# Side-chain choices in a minibinder for an archaeal Fido domain protein

The target was a Fido domain-containing protein from Archaea. Its site was mostly helical, with some strand and loop residues, and mixed hydrophobic side chains with charged ones.

Target sequence: MVWIPSVEYIEVLFEDQIKIGHLMNRQGVISTLDKVKWGIPFQNAPTIWDQVATLYKEIVENHNFSEGNKKIGSLLAYIFLDKKGYEFFPPEGEIYRMTMNVAQGLRKFDELKEWFQKNSKKIQ

Starting 69-residue minibinder: MTLKEALSELNYLMEYQFSDEKGARKLYKKAVKELIKRGKYKEAAKLTRKFKRYVKFNKKIRKTVKAIR

The two are predicted to dock like this:
């Protein structure tokens, strides 16, 4: 089974971990999740790295929540990879710096894919 | 509370409510003790590995929330 978070899962996670702010654009989140699930039309099915990069980048950048977009996007990346059997373990401080750069539009999709793949280890 | 109910609630907390690690730990201890009492040592070991992984992962969640402003 290919696990993808539902909007409902994300709302529960937000309430549990972030609490301040609210979901303003529910449809925007649904659109991102569809892209994560199906990828780009007429191309090969998305890899796990395509999926986590899409999920992280779009949730961080798209301002679907009034606050906490950086936090929820970062949390979802850890949870998604964990559910896929990977431990995501970037060097100390890198999650903060990368998340800030993504929020400012300073990181390309392929850079994020490489960063996730480089910093993830399959859990035995 | 039955073993089945304790395991179900524990799994819910570990999946959805990371903030209640304390509640998860109480349920874990109760479930492991009962599994051992019933001689289900493989199941107890598997649950212990799952719970230890959850605790380690929950630390990463806390660090991430704290680091992101």
């Amino acid at each position: 089974m290919v696990w993808i978070p539902s909007v409902e899962y994300i709302e529960v996670l937000f309430e549990d971990q972030i609490k301040i702010g609210h979901l303003m654009n529910r449809q925007g989140v649904i659109s991102t999740l569809d892209k994560v699930k199906w990828g780009i039309p007429f191309q090969n099915a998305p890899t796990i790295w395509d999926q986590v990069a899409t999920l992280y980048k779009e949730i961080v950048e798209n301002h679907n929540f009034s606050e906490g977009n950086k936090k929820i996007g970062s949390l979802l990346a850890y949870i998604f990879l964990d559910k896929k059997g990977y431990e995501f373990f970037p060097p100390e401080g890198e999650i903060y710096r990368m998340t800030m750069n993504v929020a400012q539009g300073l990181r390309k999709f392929d850079e994020l894919k490489e960063w996730f793949q480089k910093n993830s280890k399959k859990i035995q | 509370m039955t073993l089945k109910e304790a395991l179900s609630e524990l799994n819910y907390l570990m999946e959805y409510q990371f903030s209640d690690e304390k509640g998860a730990r109480k349920l874990y201890k109760k479930a492991v003790k009962e599994l051992i009492k019933r001689g289900k040592y493989k199941e107890a070991a598997k649950l212990t590995r799952k719970f230890k992984r959850y605790v380690k992962f929950n630390k990463k969640i806390r660090k991430t929330v704290k680091a992101i402003r």

All structures and binding outcomes here were predicted by computation, not measured. In each round, a script made one or two replacements in the best design so far, called the baseline.

## Helix 3 and the loops

Round 1 changed the binder's Thr64 to Gln, in helix 3. This variant was predicted to be a far weaker binder than the baseline and was dropped. Threonine had rested against the target's Leu75 and Tyr78, whereas the variant could not be placed reliably. A longer polar side chain probably suited that hydrophobic surface poorly.

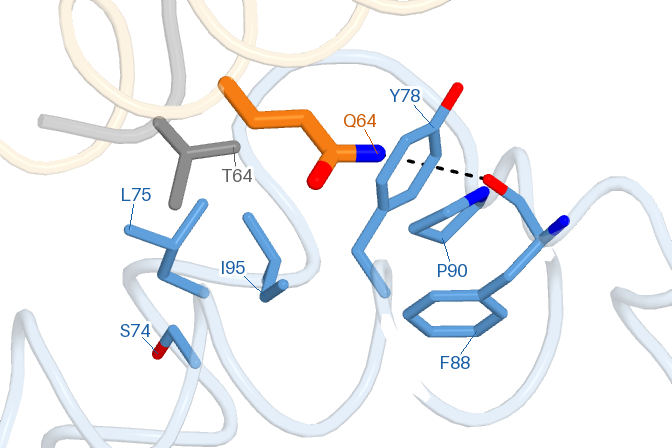
Thr64 to Gln, with the old side chain gray, the new one orange, and target residues including Leu75 and Tyr78 blue. In every panel, a dashed line is a polar contact in that particular model; the text goes by what most predictions agree on, which may be fewer bonds.

Round 2 changed Phe57 to Trp, also in helix 3. The modelled interaction was weaker than the baseline's, so phenylalanine stayed. It had lain against the target's Tyr78, Ile79 and Asp82. Tryptophan gave no dependable binding arrangement, perhaps because its double ring was too bulky.

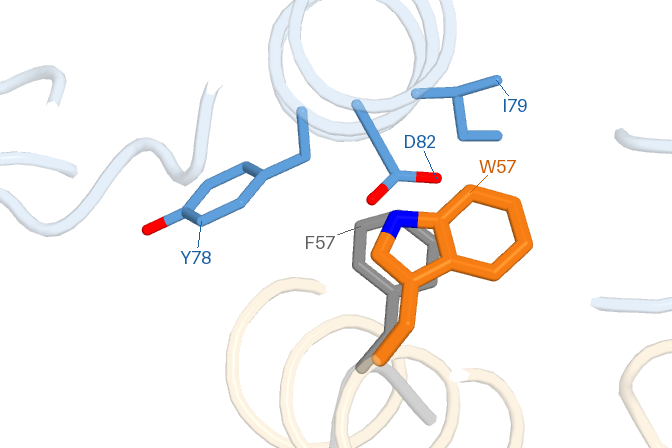
Phe57 to Trp beside target Tyr78, Ile79 and Asp82.

Round 3 combined Ile61 to Phe in helix 3 with Ile68 to Phe in the terminal loop. Predicted binding was essentially unchanged, and neither was kept. Phe61 added the target's Ile79 to contacts with Gln17 and Leu75, while Phe68 added its Tyr96 to Lys70, Lys71 and Thr99. Wider contact brought no net benefit.

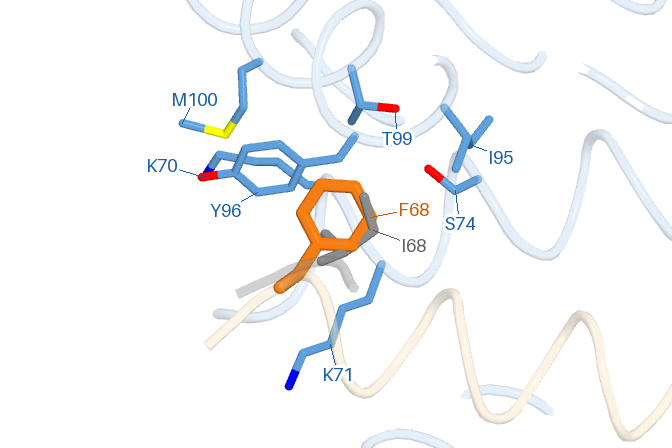
Ile68 to Phe beside target Lys70, Lys71, Tyr96 and Thr99.

Round 4 paired Phe57 to His with Lys60 to Glu. The variant was a far weaker predicted binder, docked only uncertainly, and was discarded. Lys60 had touched the target's Tyr78, formed a salt bridge with Glu87 and hydrogen-bonded to the Phe88 backbone. Glutamate might repel Glu87, and histidine is more polar than phenylalanine, so either could have contributed.

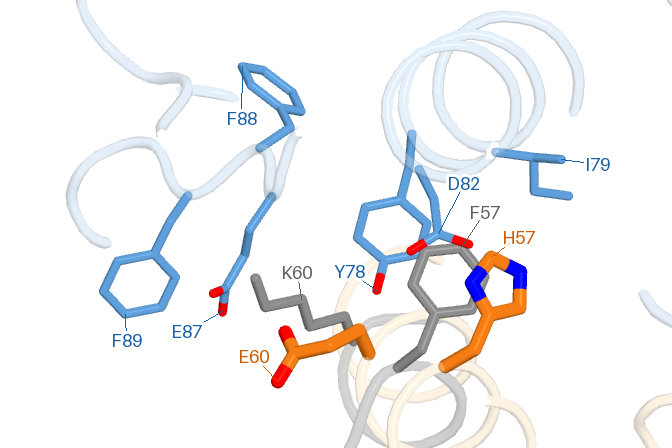
Phe57 to His and Lys60 to Glu near target Tyr78, Asp82 and Glu87.

Round 5 combined Phe18 to Lys, in the loop after helix 1, with Ile68 to Phe. Carrying both, the binder formed a far stronger computed interaction and became the baseline. Phe18 had touched the target's Leu13 and Ile79 and made a backbone hydrogen bond to Asp16; Lys18 simply lay against Asp16, whose charge may have suited it. Phe68 added the target's Ser74 and Tyr96, and binder Asn58 gained a hydrogen bond to target Gln17. Neither replacement could be credited alone.

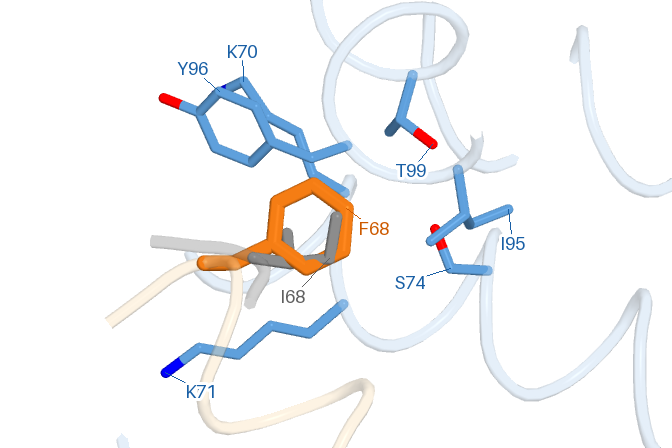
Ile68 to Phe among target Lys70, Lys71, Ser74, Tyr96 and Thr99.

Round 6 changed Arg53 to Ala and Phe57 to Ser, both in helix 3. Predicted binding was impaired, and the baseline stood. Alanine lost arginine's salt bridge with target Asp82 and its contact with Ile123. Serine only grazed Asp82 and left the target's Tyr78 and Ile79. Both side chains were plausibly too short.

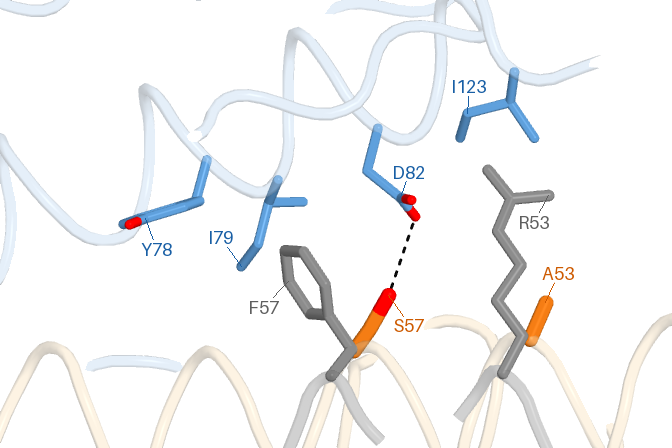
Arg53 to Ala and Phe57 to Ser near target Tyr78, Asp82 and Ile123.

Round 7 changed Lys18 to Phe and its loop neighbour Ser19 to Asn. The result was a far weaker binder in the model and was set aside. Both original residues had engaged target Asp16, serine through backbone and side-chain hydrogen bonds, but the variant had no trustworthy placement. Together with round 5, this hinted that Lys18 mattered, without isolating it.

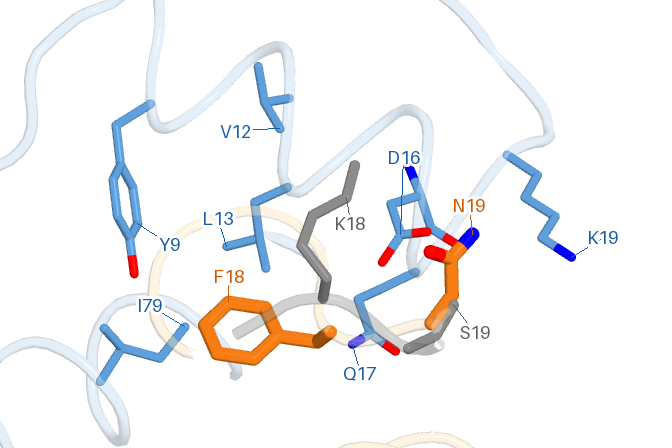
Lys18 to Phe and Ser19 to Asn, superimposed on the baseline's pose, near target Leu13, Asp16 and Gln17.

Round 8 changed Ile61 to Leu. The predicted interaction was stronger than the baseline's, and leucine was carried forward. It kept the target's Leu75 and exchanged polar Gln17 for Ile79, suggesting that branching farther from the backbone fitted this hydrophobic patch better. Elsewhere, binder Lys18 gained a backbone hydrogen bond, while binder Glu15 and Gln17 lost theirs.

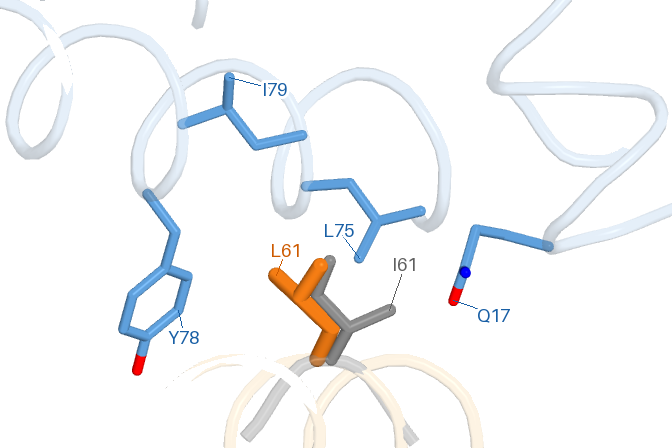
Ile61 to Leu among target Gln17, Leu75, Tyr78 and Ile79.

## The ends of the interface

Round 9 paired Arg53 to Lys with Ala67 to Met, at the end of helix 3. Computed binding was about the same, and neither was adopted. Lysine preserved the salt bridge with target Asp82 but lost Ile123. Methionine lay against the target's Ile95 and Tyr96, where alanine had only brushed Tyr96. The effects may have been small or may have cancelled.

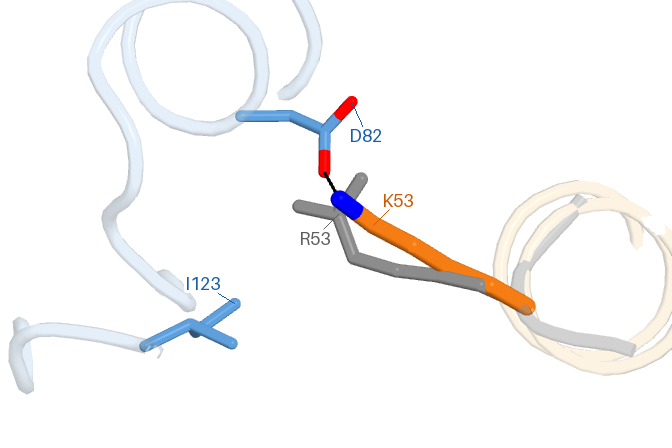
Arg53 to Lys beside target Asp82 and Ile123.

Round 10 changed Glu15 to Leu in helix 1. This variant was a weaker predicted binder, so glutamate remained. Glutamate had touched the target's Tyr9 and formed a salt bridge with Lys83, whereas leucine made only a backbone hydrogen bond to Tyr9. The position seemed to prefer a polar side chain.

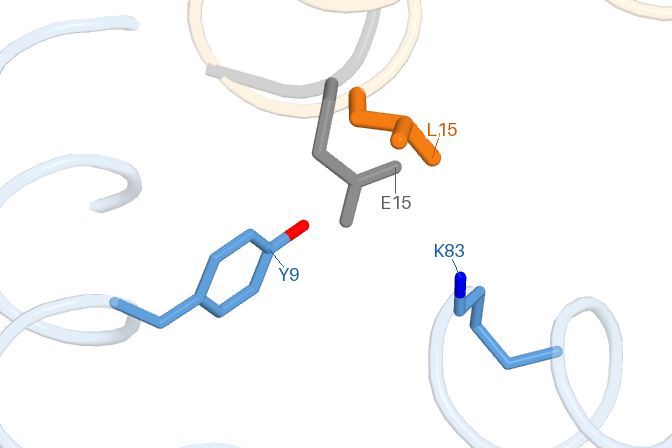
Glu15 to Leu beside target Tyr9 and Lys83.

Round 11 changed Phe68 to Leu. The modelled interaction roughly matched that of the baseline, which was retained. Leucine lost the target's Lys70 and Ser74 but kept Lys71, Tyr96 and Thr99, so an aromatic ring appeared unnecessary.

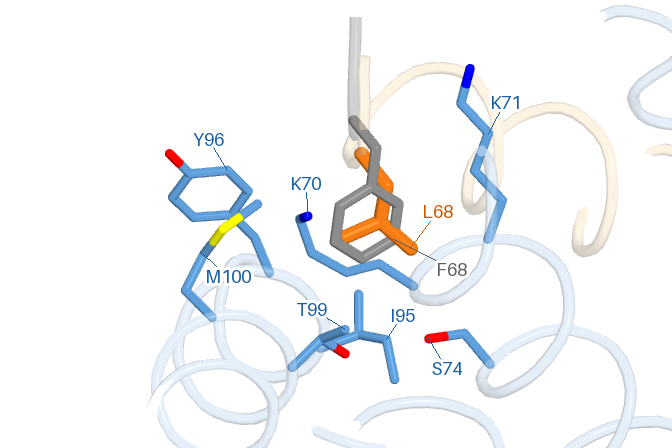
Phe68 to Leu near target Lys71, Tyr96 and Thr99.

## The contact face of helix 3

Round 12 changed Phe57 to Leu. Predicted binding was greatly improved, and this became the baseline. Leucine touched the same target residues, Tyr78, Ile79 and Asp82, so its partners alone did not explain the gain. Binder Glu15 and Gln17 regained backbone hydrogen bonds while Lys18 lost its own, suggesting that the smaller hydrophobic side chain let the binder settle differently.

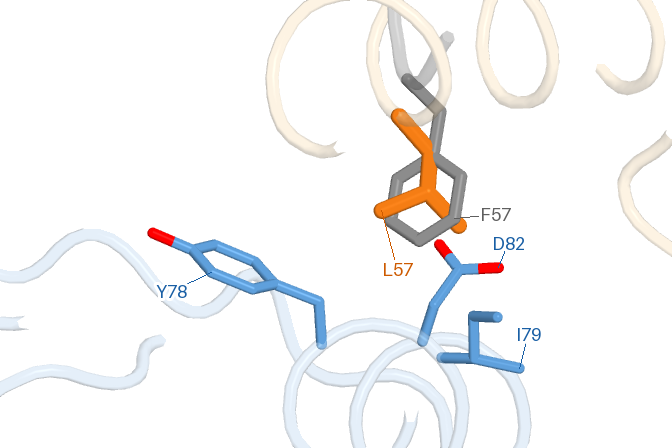
Phe57 to Leu against target Tyr78, Ile79 and Asp82.

Round 13 changed Ala67 to Tyr. The variant was predicted to be about as effective a binder as the baseline, and alanine stayed. Alanine had touched only target Tyr96; tyrosine also reached Ile95 and hydrogen-bonded to Glu92 and the Gly93 backbone. Such bonds may have barely repaid the cost of displacing water.

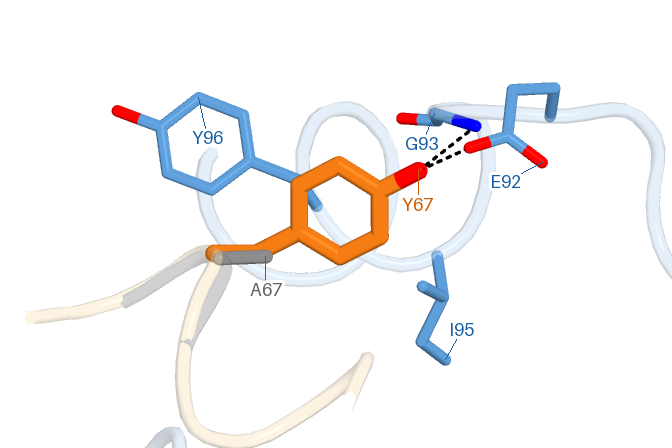
Ala67 to Tyr near target Glu92, Gly93, Ile95 and Tyr96.

Round 14 combined Lys60 to Arg with Val65 to Ala. Carrying these, the binder formed a computed interaction comparable to the baseline's, and neither was kept. Arginine held the target's Tyr78 and the Glu87 salt bridge, trading the Phe88 hydrogen bond for contact with Phe89. Alanine kept target Lys71 but lost Leu75. Conserving the positive charge probably made the pair easier to tolerate.

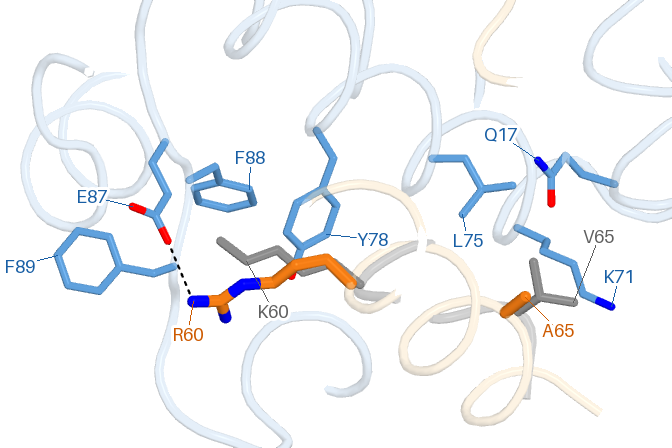
Lys60 to Arg and Val65 to Ala near target Lys71, Leu75, Tyr78 and Glu87.

Round 15 changed Thr64 to Trp. Modelled binding was severely impaired, so threonine remained. Tryptophan touched the target's Ser74 and Ile95 instead of Leu75. Taken with the glutamine variant, this suggested room for only a small side chain.

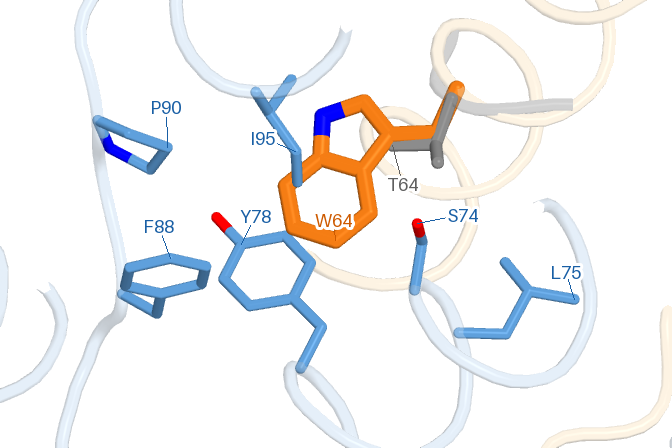
Thr64 to Trp among target Ser74, Leu75, Tyr78 and Ile95.

## Around the target's charged residues

Round 16 changed Glu15 to Lys. The variant was a similarly effective predicted binder and was not adopted. The salt bridge with target Lys83 disappeared, but backbone hydrogen bonds to Tyr9 and Lys83 survived. That bridge therefore seemed dispensable, and leucine's earlier penalty more likely reflected its shape or hydrophobicity.

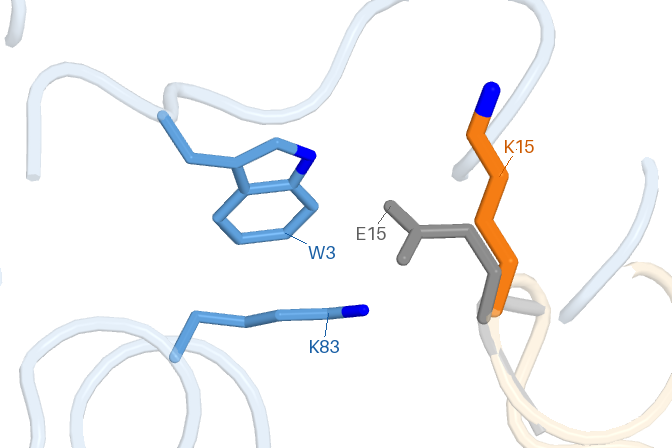
Glu15 to Lys beside target Trp3 and Lys83.

Round 17 changed Ser19 to Arg. The expected interaction was about level with the baseline's, and serine stayed. Arginine kept the backbone hydrogen bond to target Asp16 but lost the side-chain one. New packing against the target's Asp16 and Gln17 may have offset both that loss and the like charge of nearby target Lys19.

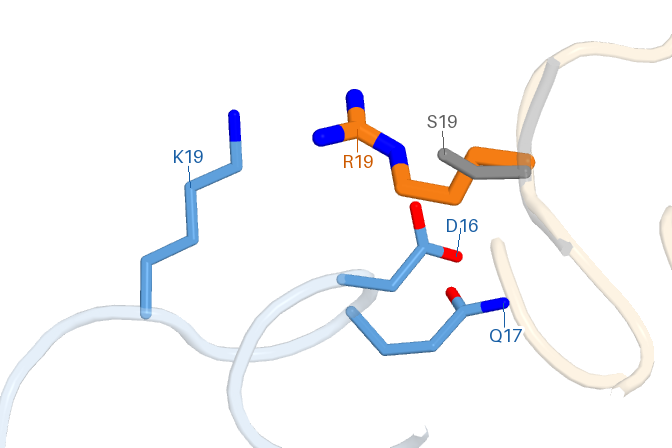
Ser19 to Arg near target Asp16, Gln17 and Lys19.

Round 18 changed Leu57 to Arg. Predicted binding was greatly impaired, and leucine was retained. Arginine formed a salt bridge with target Asp82 but left Tyr78 and Ile79, and binder Leu61 also lost its contact with target Tyr78. A charge pair apparently could not replace that hydrophobic packing.

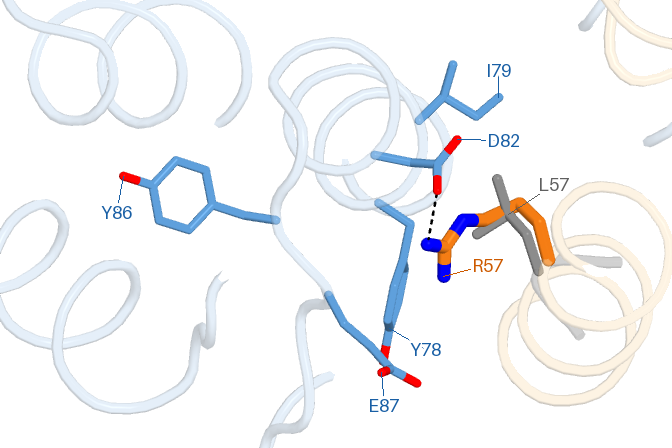
Leu57 to Arg beside target Tyr78, Ile79 and Asp82.

## The whole interface

The best design came from round 12 and was predicted to bind far better than the start. It carried Phe18 to Lys, Phe57 to Leu, Ile61 to Leu and Ile68 to Phe.

Its sequence: MTLKEALSELNYLMEYQKSDEKGARKLYKKAVKELIKRGKYKEAAKLTRKFKRYVKLNKKLRKTVKAFR

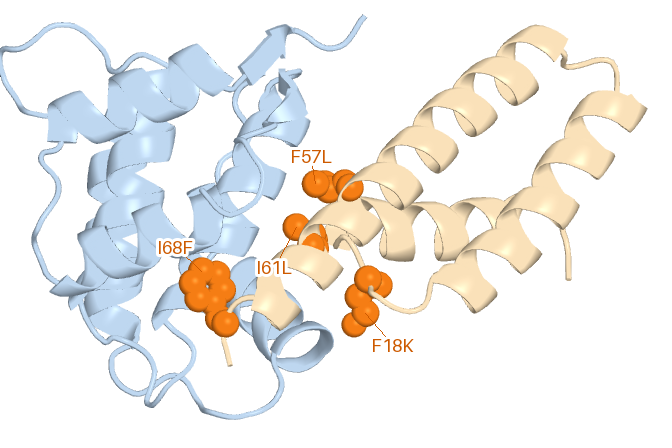
The final complex, with the target pale blue, the binder pale orange and side chains differing from the start as orange spheres.

The predictions favored a closely fitted helix 3 over the target's Leu75, Tyr78 and Ile79, with leucines at binder positions 57 and 61 and a small threonine at 64. Positive side chains at 53 and 60, facing target Asp82 and Glu87, also seemed preferred, as did lysine at 18 beside target Asp16, although this evidence came from paired replacements. Binder position 15 accepted either charge, 19 took serine or arginine, and 68 took phenylalanine or leucine, while enlarging 67 offered no clear gain.

The predictions disfavored larger side chains at binder position 64, leucine at 15, and tryptophan or arginine at 57, with polar residues there and glutamate at 60 also suspect. Overall, they rewarded hydrophobic fit at the centre more than extra contacts at the rim.